The site on this target, an addiction module toxin of the RelE/StbE family from Pseudomonadota, poses a problem of mixed chemistry. Its helices present many carboxylates interspersed with hydrophobic side chains, while the adjoining strands are largely nonpolar, with a few charges among them. A binder has to cover the nonpolar surface without leaving charged groups buried and unpaired.

Target sequence: MIVVWLQDALDDLDRNIDYIAERNPSAAVDQDELITDQVSAHANFPEMGRTGRMKTTRELVIQGTAFIAVYRVKKRYKIVEVIRLLHGNQQWP

Starting binder, a minibinder of 93 residues: SDEEAEEEIKELKEELEEIEKEVKKALNGDDDDALEGRYLLRRYAVAALDLLDLLEDSDEDDEEIEILMKALKDADDLYEKIEKRRKKKKKKQ

The two are predicted to dock like this:
């Protein structure tokens, strides 16, 4: 399946990655890969995520981080849409 | 409108050609270059998905939908290239 980060999720991801990259570009790429690999792997088993706070969404705790990915599946096109990337203390919606 | 969507698809294709130059830089460069390449590909995918959603409401634009699905696939393929190249470099270190 193809994973697409919607604009809000891209902004969430980019904000986190840029903060790390200012100090350690290698660690920033490592974090990017950790998040992306887990989202992609989980998207192949969409029922594995808990039901999200919003209708039609699911949530994935990113192991090894403090982040939660909120996502949904565009089944017609086999696309996983990442809606938000939340820090564990962050309230959403 | 259909005319605006067709124009935006044309601009999207031109953007991919420019992004491919940045991908070449990412494949041959450092982790900062890789981060930039990943960011540009994700932003491109958001633009393609937004247009896909716009055309989905029409049902008249199956050819344009196929073009946008290819754009998403091409971006995903380029992203995978950057990831594989970096993972290969890390193994040699």
């Amino acid at each position: 399946m193809i994973v697409v980060w919607l604009q809000d999720a891209l902004d969430d991801l980019d904000r986190n990655i840029d903060y790390i990259a200012e100090r350690n570009p290698s660690a920033a790429v490592d974090q990017d890969e950790l998040i992306t690999d887990q989202v992609s792997a989980h998207a192949n088993f969409p029922e594995m995520g808990r039901t999200g706070r919003m209708k039609t969404t699911r949530e994935l705790v990113i192991q090894g981080t403090a982040f939660i990915a909120v996502y949904r599946v565009k089944k017609r096109y086999k696309i996983v849409e990442v809606i938000r990337l939340l820090h564990g203390n962050q309230q959403w919606p | 409108s259909d005319e605006e969507a067709e124009e935006e698809i044309k601009e999207l294709k031109e953007e991919l050609e420019e992004i491919e130059k940045e991908v070449k830089k990412a494949l041959n460069g450092d982790d900062d270059d890789a981060l930039e390449g990943r960011y540009l590909l994700r932003r491109y995918a958001v633009a393609a998905l937004d247009l896909l959603d716009l055309l989905e409401d029409s049902d008249e634009d199956d050819e344009e939908i196929e073009i946008l699905m290819k754009a998403l696939k091409d971006a995903d393929d380029l992203y995978e290239k950057i990831e594989k190249r970096r993972k290969k470099k890390k193994k040699k270190q």

All structures here were computed, and every effect on binding is a judgment drawn from a modelled interface, with nothing measured. The binder's second helix ran from the target's P25 past L10 to the strand residues V4 and E81. Its third helix returned from the target's Y77 to the acidic D30, E33 and D37. Each variant was built on the baseline, the best design up to that point, and every change refers to a binder residue.

With E83K applied, predicted binding stayed flat. The third-helix glutamate had sat near the target's E33 and D37, like charge against like, and lysine formed a salt bridge with D37 instead. However, the binder's R42 lost its contacts with the target's W5 and T36, which may have offset the benefit. The change was not kept.

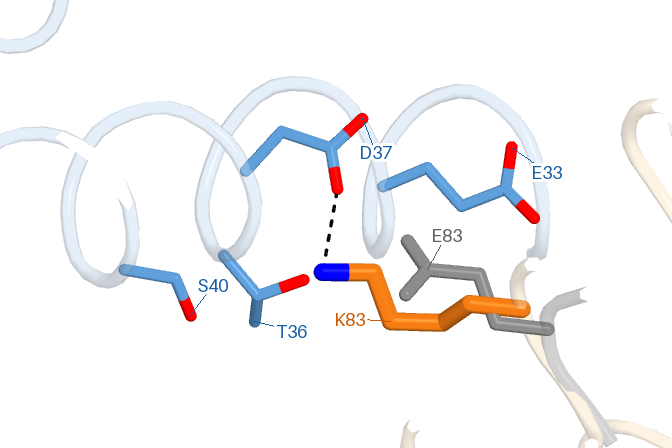
E83K beside the target's E33, T36, D37 and S40, with the old side chain in gray, the new one in orange and target residues in blue. Dashes in these pictures mark polar contacts in a single prediction; only those that persist from model to model count as bonds in the text.

Carrying Y39R, the binder was predicted to bind more readily. Tyrosine on the second helix had simply rested against the target's D14. Arginine preserved that packing and added salt bridges to D14 and D18, so the gain probably came from giving these acids a positive partner. Nearby, the binder's L35 shifted onto the target's I17 and D32. This variant became the baseline.

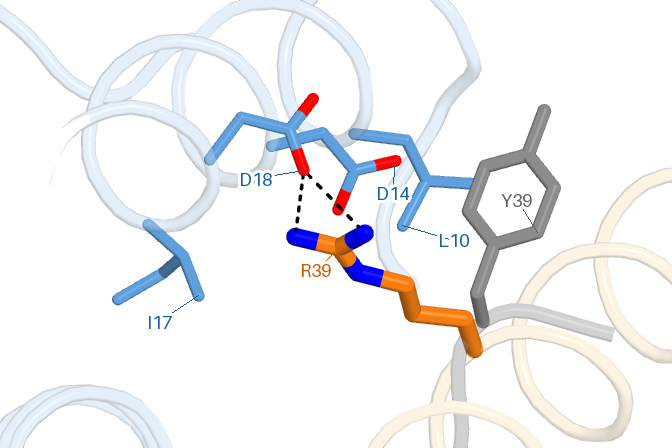
Y39R with the target's L10, D14, I17 and D18.

Relative to that baseline, E56N gave a binder of about equal predicted strength. At the end of the second helix, glutamate had paired with the target's K74 and leaned on Y77, whereas the shorter, neutral asparagine made no lasting contact. That salt bridge seemed to be worth little, as is common at an exposed edge. The baseline stood.

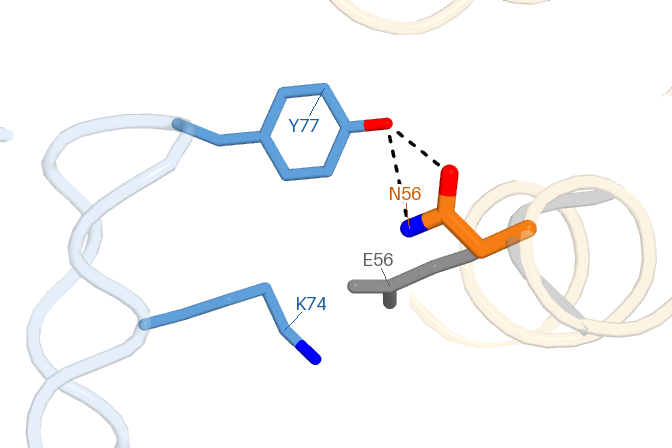
E56N with the target's K74 and Y77.

The combined effect of L35Y, L72D, K73R and E83Q on predicted engagement was a large reduction. No reliable pose emerged, so the new contacts were unknown. L35 had lain against the target's I17 and D32, where tyrosine may have been too bulky, and L72D put a charge beside the target's nonpolar I2, V4 and I79. Position 73 had only grazed the target's I2, and 83 had faced D37. No single cause could be assigned, and the set was dropped.

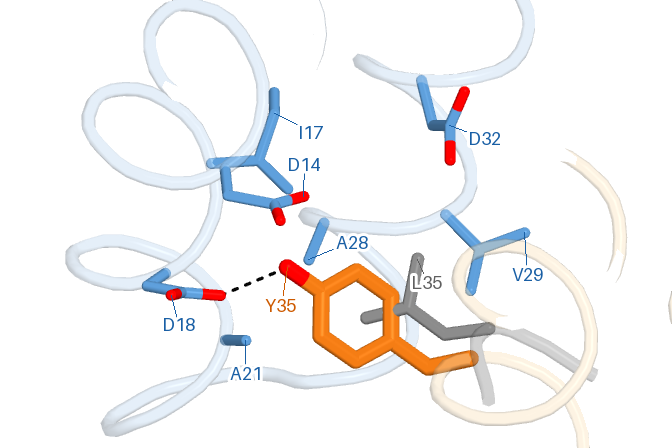
L35Y among the target's D14, I17, D18, A21, A28, V29 and D32.

With D31E, R38G, L52M and K87A built in, the target had a far looser predicted partner, again without a dependable pose. R38 and K87 had formed salt bridges with the target's D32 and D37, which their replacements could not do, and glycine also tends to destabilize a helix. D31 had covered the target's P25, S26 and V29, and L52 had met Y77. The lost charges were plausible but unproven culprits. None of these changes was retained.

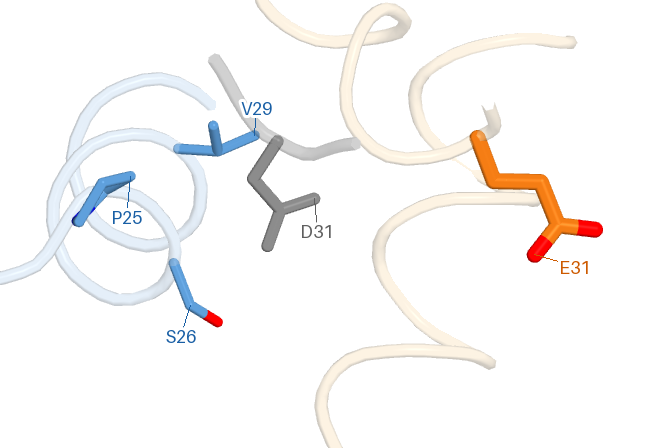
D31E near the target's P25, S26 and V29, with the variant laid onto the baseline's pose.

When K73E was applied, computed binding held about level. Both side chains only brushed the target's I2 from the third helix, which suggested that this position was too peripheral for its charge to matter much. Lysine stayed.

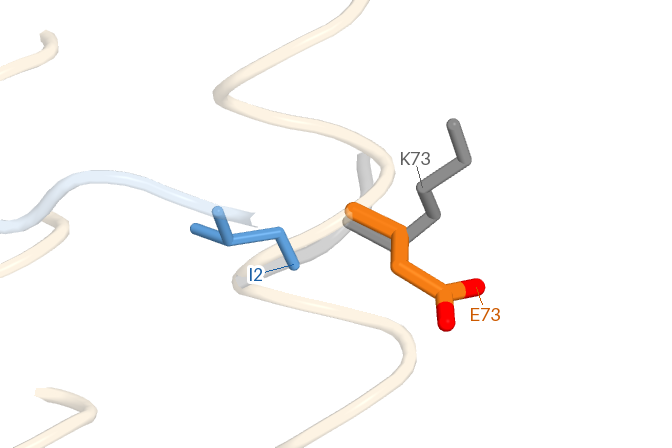
K73E beside the target's I2.

Bearing R42M, R43Q, M69L and E83K, the binder was expected to bind more readily. R42 had lain on the target's L10 and L13 while pairing with its D32; methionine packed on W5 and L10, a nonpolar side chain on nonpolar surface. Position 43 traded a salt bridge to the target's D14 for a hydrogen bond to Q7, and the binder's R38 picked up D14. Leucine at 69 kept the contact with the target's Y77, while K83 packed on E33 and paired with D37. E83K alone had been neutral on the starting design, and no change here could be credited separately. All four entered the baseline.

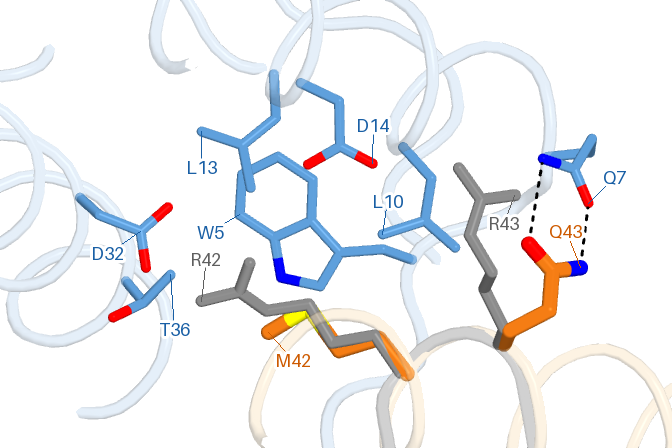
R42M and R43Q with the target's W5, Q7, L10, L13, D14, D32 and T36.

Against the new baseline, E56T made an equivalent binder in the prediction. Threonine still touched the target's Y77 but gave up the salt bridge to K74. As with asparagine, losing that pair appeared to cost little. The change was not adopted.

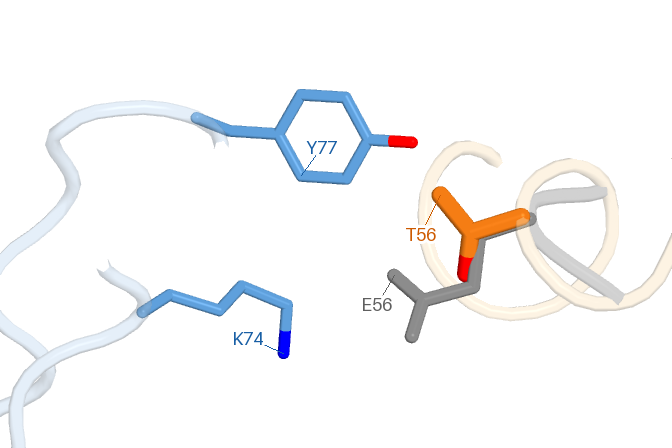
E56T with the target's K74 and Y77.

The effect of R39Y was to reduce predicted engagement. The salt bridge to the target's D14 disappeared, leaving tyrosine in only glancing contact, and the binder's L35 slipped off I17. This reversal supported the inference that a positive charge suited position 39, now in a second sequence background. Arginine was retained.

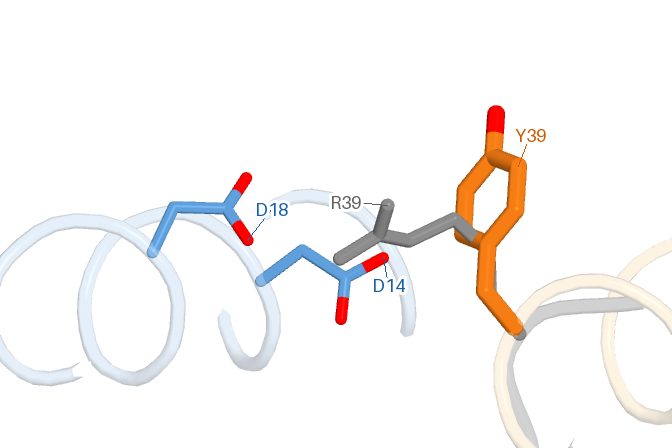
R39Y with the target's D14 and D18.

With K90Y engineered in, the binder was modelled as a much looser partner. Lysine near the binder's C-terminus had paired with the target's D30. Tyrosine hydrogen-bonded to the target's D18 and packed on A21, P25 and V29, but did so in a different binding pose, so these contacts were no addition to the existing interface. The lysine may have helped hold the original orientation, and it was kept.

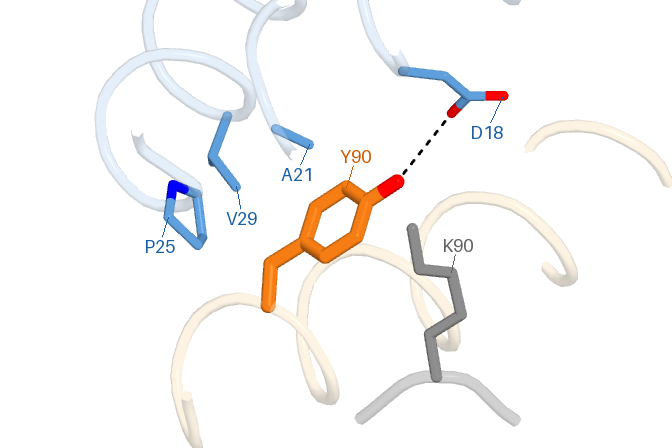
K90Y with the target's D18, A21, P25 and V29, with the old binder laid onto the new pose.

Applying K87R left predicted binding essentially unchanged. Lysine on the third helix had paired with the target's D37, and arginine reached both E33 and D37. The extra bridge perhaps added little because the binder's R86 already paired with E33. The baseline remained.

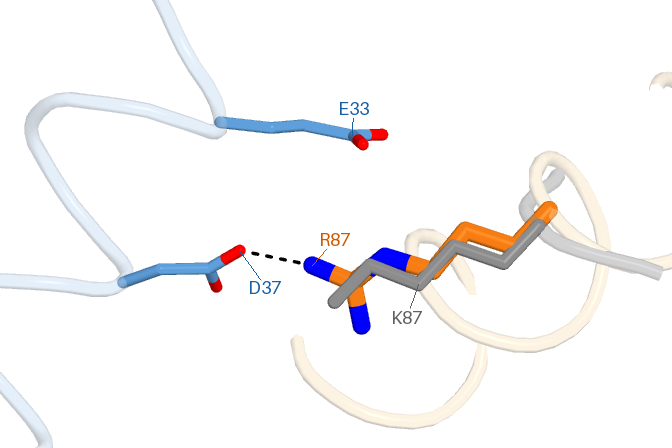
K87R with the target's E33 and D37.

With D32N, L49P, L52I and L69Y, the binder was predicted to bind far less readily. Its N32 stayed on the target's P25, P49 added L6 to the existing V4 and E81 contacts, and I52 touched I79 as well as Y77. The larger Y69 left the target's Y77 for I2 and K78. These contacts hardly explained so large a loss. Proline within the second helix was a reasonable suspect, since it cannot donate a backbone hydrogen bond, but it was not tested alone. The set was discarded.

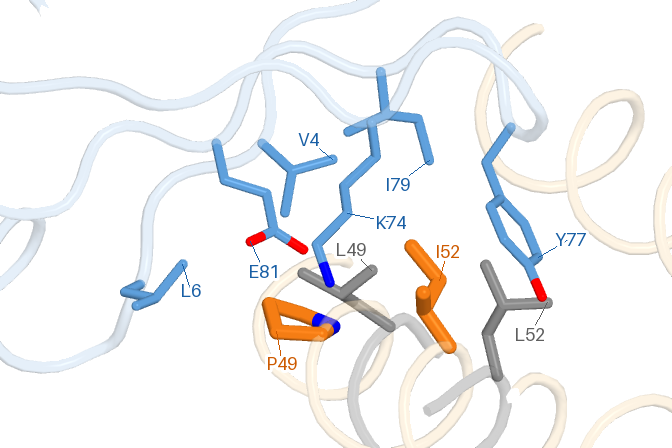
L49P and L52I with the target's V4, L6, K74, Y77, I79 and E81.

Compared with the baseline, D31S, D32S, M42F and L69I together gave a similar predicted binder. The serines withdrew somewhat, with S31 keeping only the target's P25 and S32 just grazing it. F42 held the target's W5 and L10 and also reached T36, while I69 remained on Y77. Either each change was tolerated or gains and losses cancelled. None was carried forward.

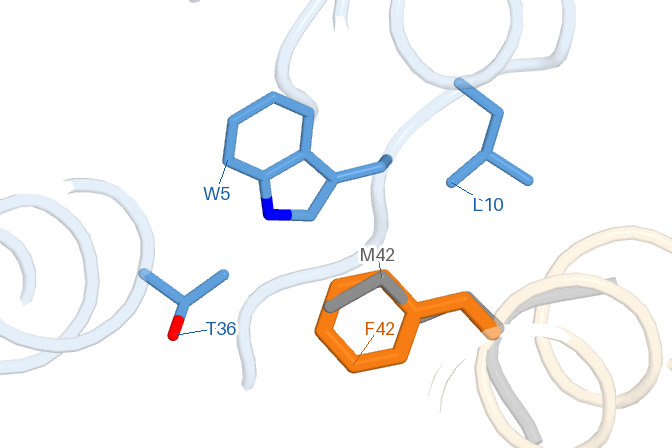
M42F with the target's W5, L10 and T36.

The effect of D32Y on computed engagement was negligible. Like the binder's aspartate, tyrosine packed on the target's P25, and it added a hydrogen bond to the backbone of A21. At this rim of the interface, such a bond may have done little more than replace one to water. Aspartate stayed.

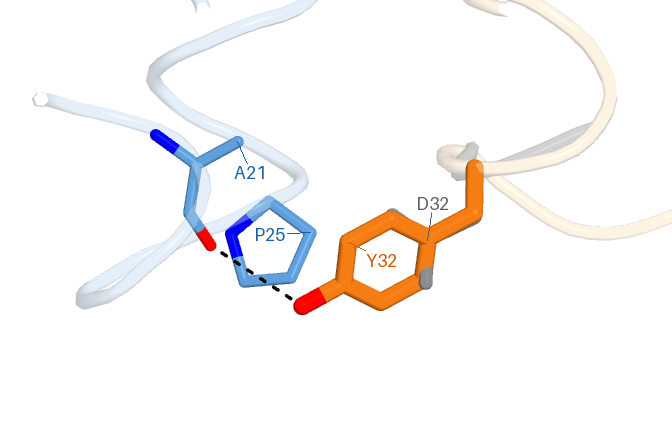
The binder's D32Y with the target's A21 and P25.

Given D31T, L35N, R38V and V46F, the binder became a far looser predicted partner, with no trustworthy pose. D31 had rested on the target's P25, S26 and V29. Asparagine replaced a leucine that had packed on the target's I17, V29 and D32, and valine removed the charge that had paired with its D14 and D32. Phenylalanine may have crowded the target's L6, where V46 had fitted. Any of these could have contributed, and the baseline was kept.

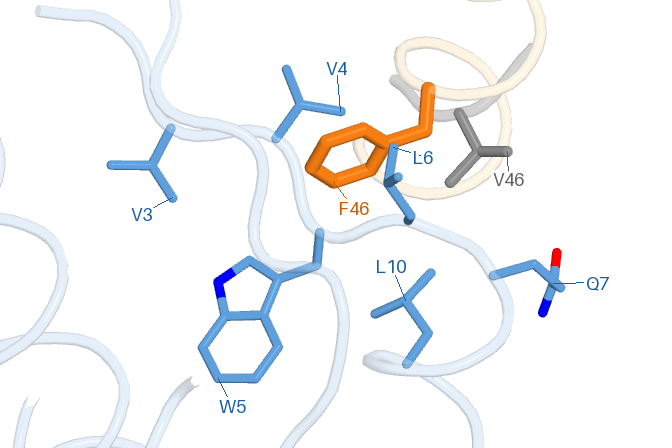
V46F near the target's V3, V4, W5, L6, Q7 and L10, with the variant laid onto the baseline's pose.

When D31E, D32K, D74E and R86Y were applied, predicted binding went down. The binder's positions 31 and 32 kept their packing around the target's P25, and 74 had no steady contact either way. R86 had paired with the target's D30 and E33, hydrogen-bonded to the S26 backbone and packed on V29, whereas tyrosine only skimmed V29 and E33. Losing that network was the likeliest cause, although it was not isolated. The variant was set aside.

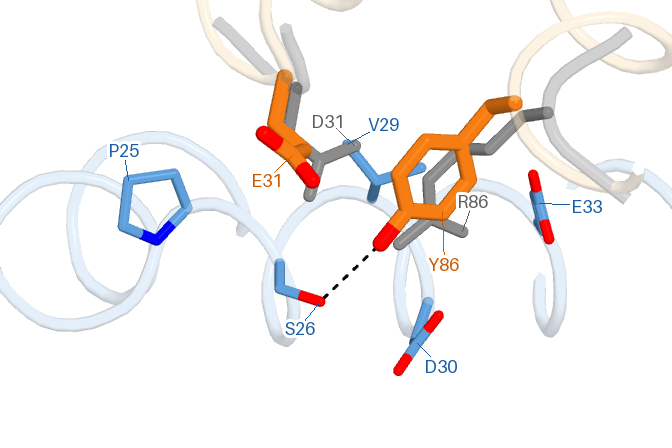
D31E and R86Y with the target's P25, S26, V29, D30 and E33.

Carrying L35I, L49M, L72I and K83R, the binder was expected to bind much less readily. I35 kept the target's V29 but lost I17 and D32, and I72 loosened the packing on I2 and V4. M49 held the target's V4 but exchanged E81 for K74, while R83 kept the D37 bridge without packing on E33. The binder's Q43 also lost its bond to Q7. Chemically conservative changes had apparently spoiled the fit in several places, and they were not kept.

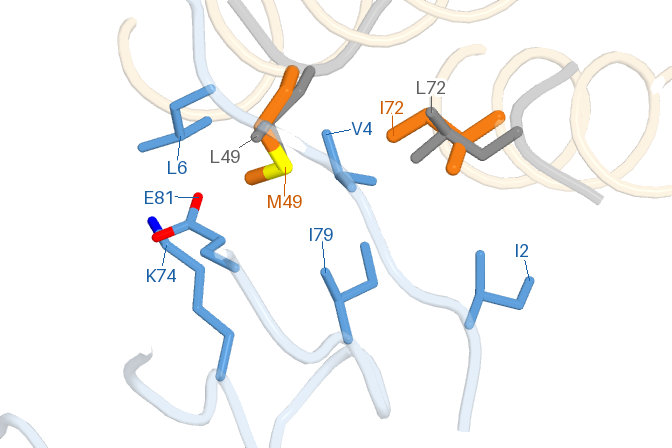
L49M and L72I with the target's I2, V4, L6, K74, I79 and E81.

The best design overall carried Y39R, R42M, R43Q, M69L and E83K. It was predicted to bind better than the start, with a confidently modelled interface.

Final sequence: SDEEAEEEIKELKEELEEIEKEVKKALNGDDDDALEGRRLLMQYAVAALDLLDLLEDSDEDDEEIEILLKALKDADDLYEKIKKRRKKKKKKQ

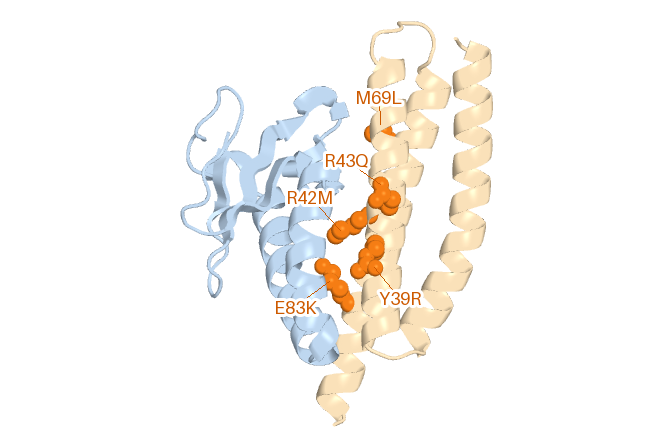
The final complex, with the target in pale blue, the binder in pale orange and the side chains that differ from the start as orange spheres.

The predictions favored positive side chains facing the target's acidic helices. The clearest evidence was for arginine at binder position 39, opposite D14, and lysine at 90, opposite D30, where tyrosine did worse in both cases. Support for R38, against the target's D14 and D32, and R86, against D30 and E33, came only from combined changes. Position 87 accepted lysine or arginine opposite the target's D37.

The favored design covered the nonpolar surface with L35 on the target's I17 and V29, M42 on W5 and L10, V46 on L6, L49 and L72 on V4, and L52 and L69 on Y77. Its Q43 offered a hydrogen bond to the target's Q7. Binder positions 32, 56 and 73 tolerated substitution but offered no predicted gain. On this evidence, the predictions argued against stripping away the positive charges that pair with the target's acids and, less certainly because the changes came in groups, against proline or glycine within the second helix and against reshaping the leucines at 35, 49 and 72.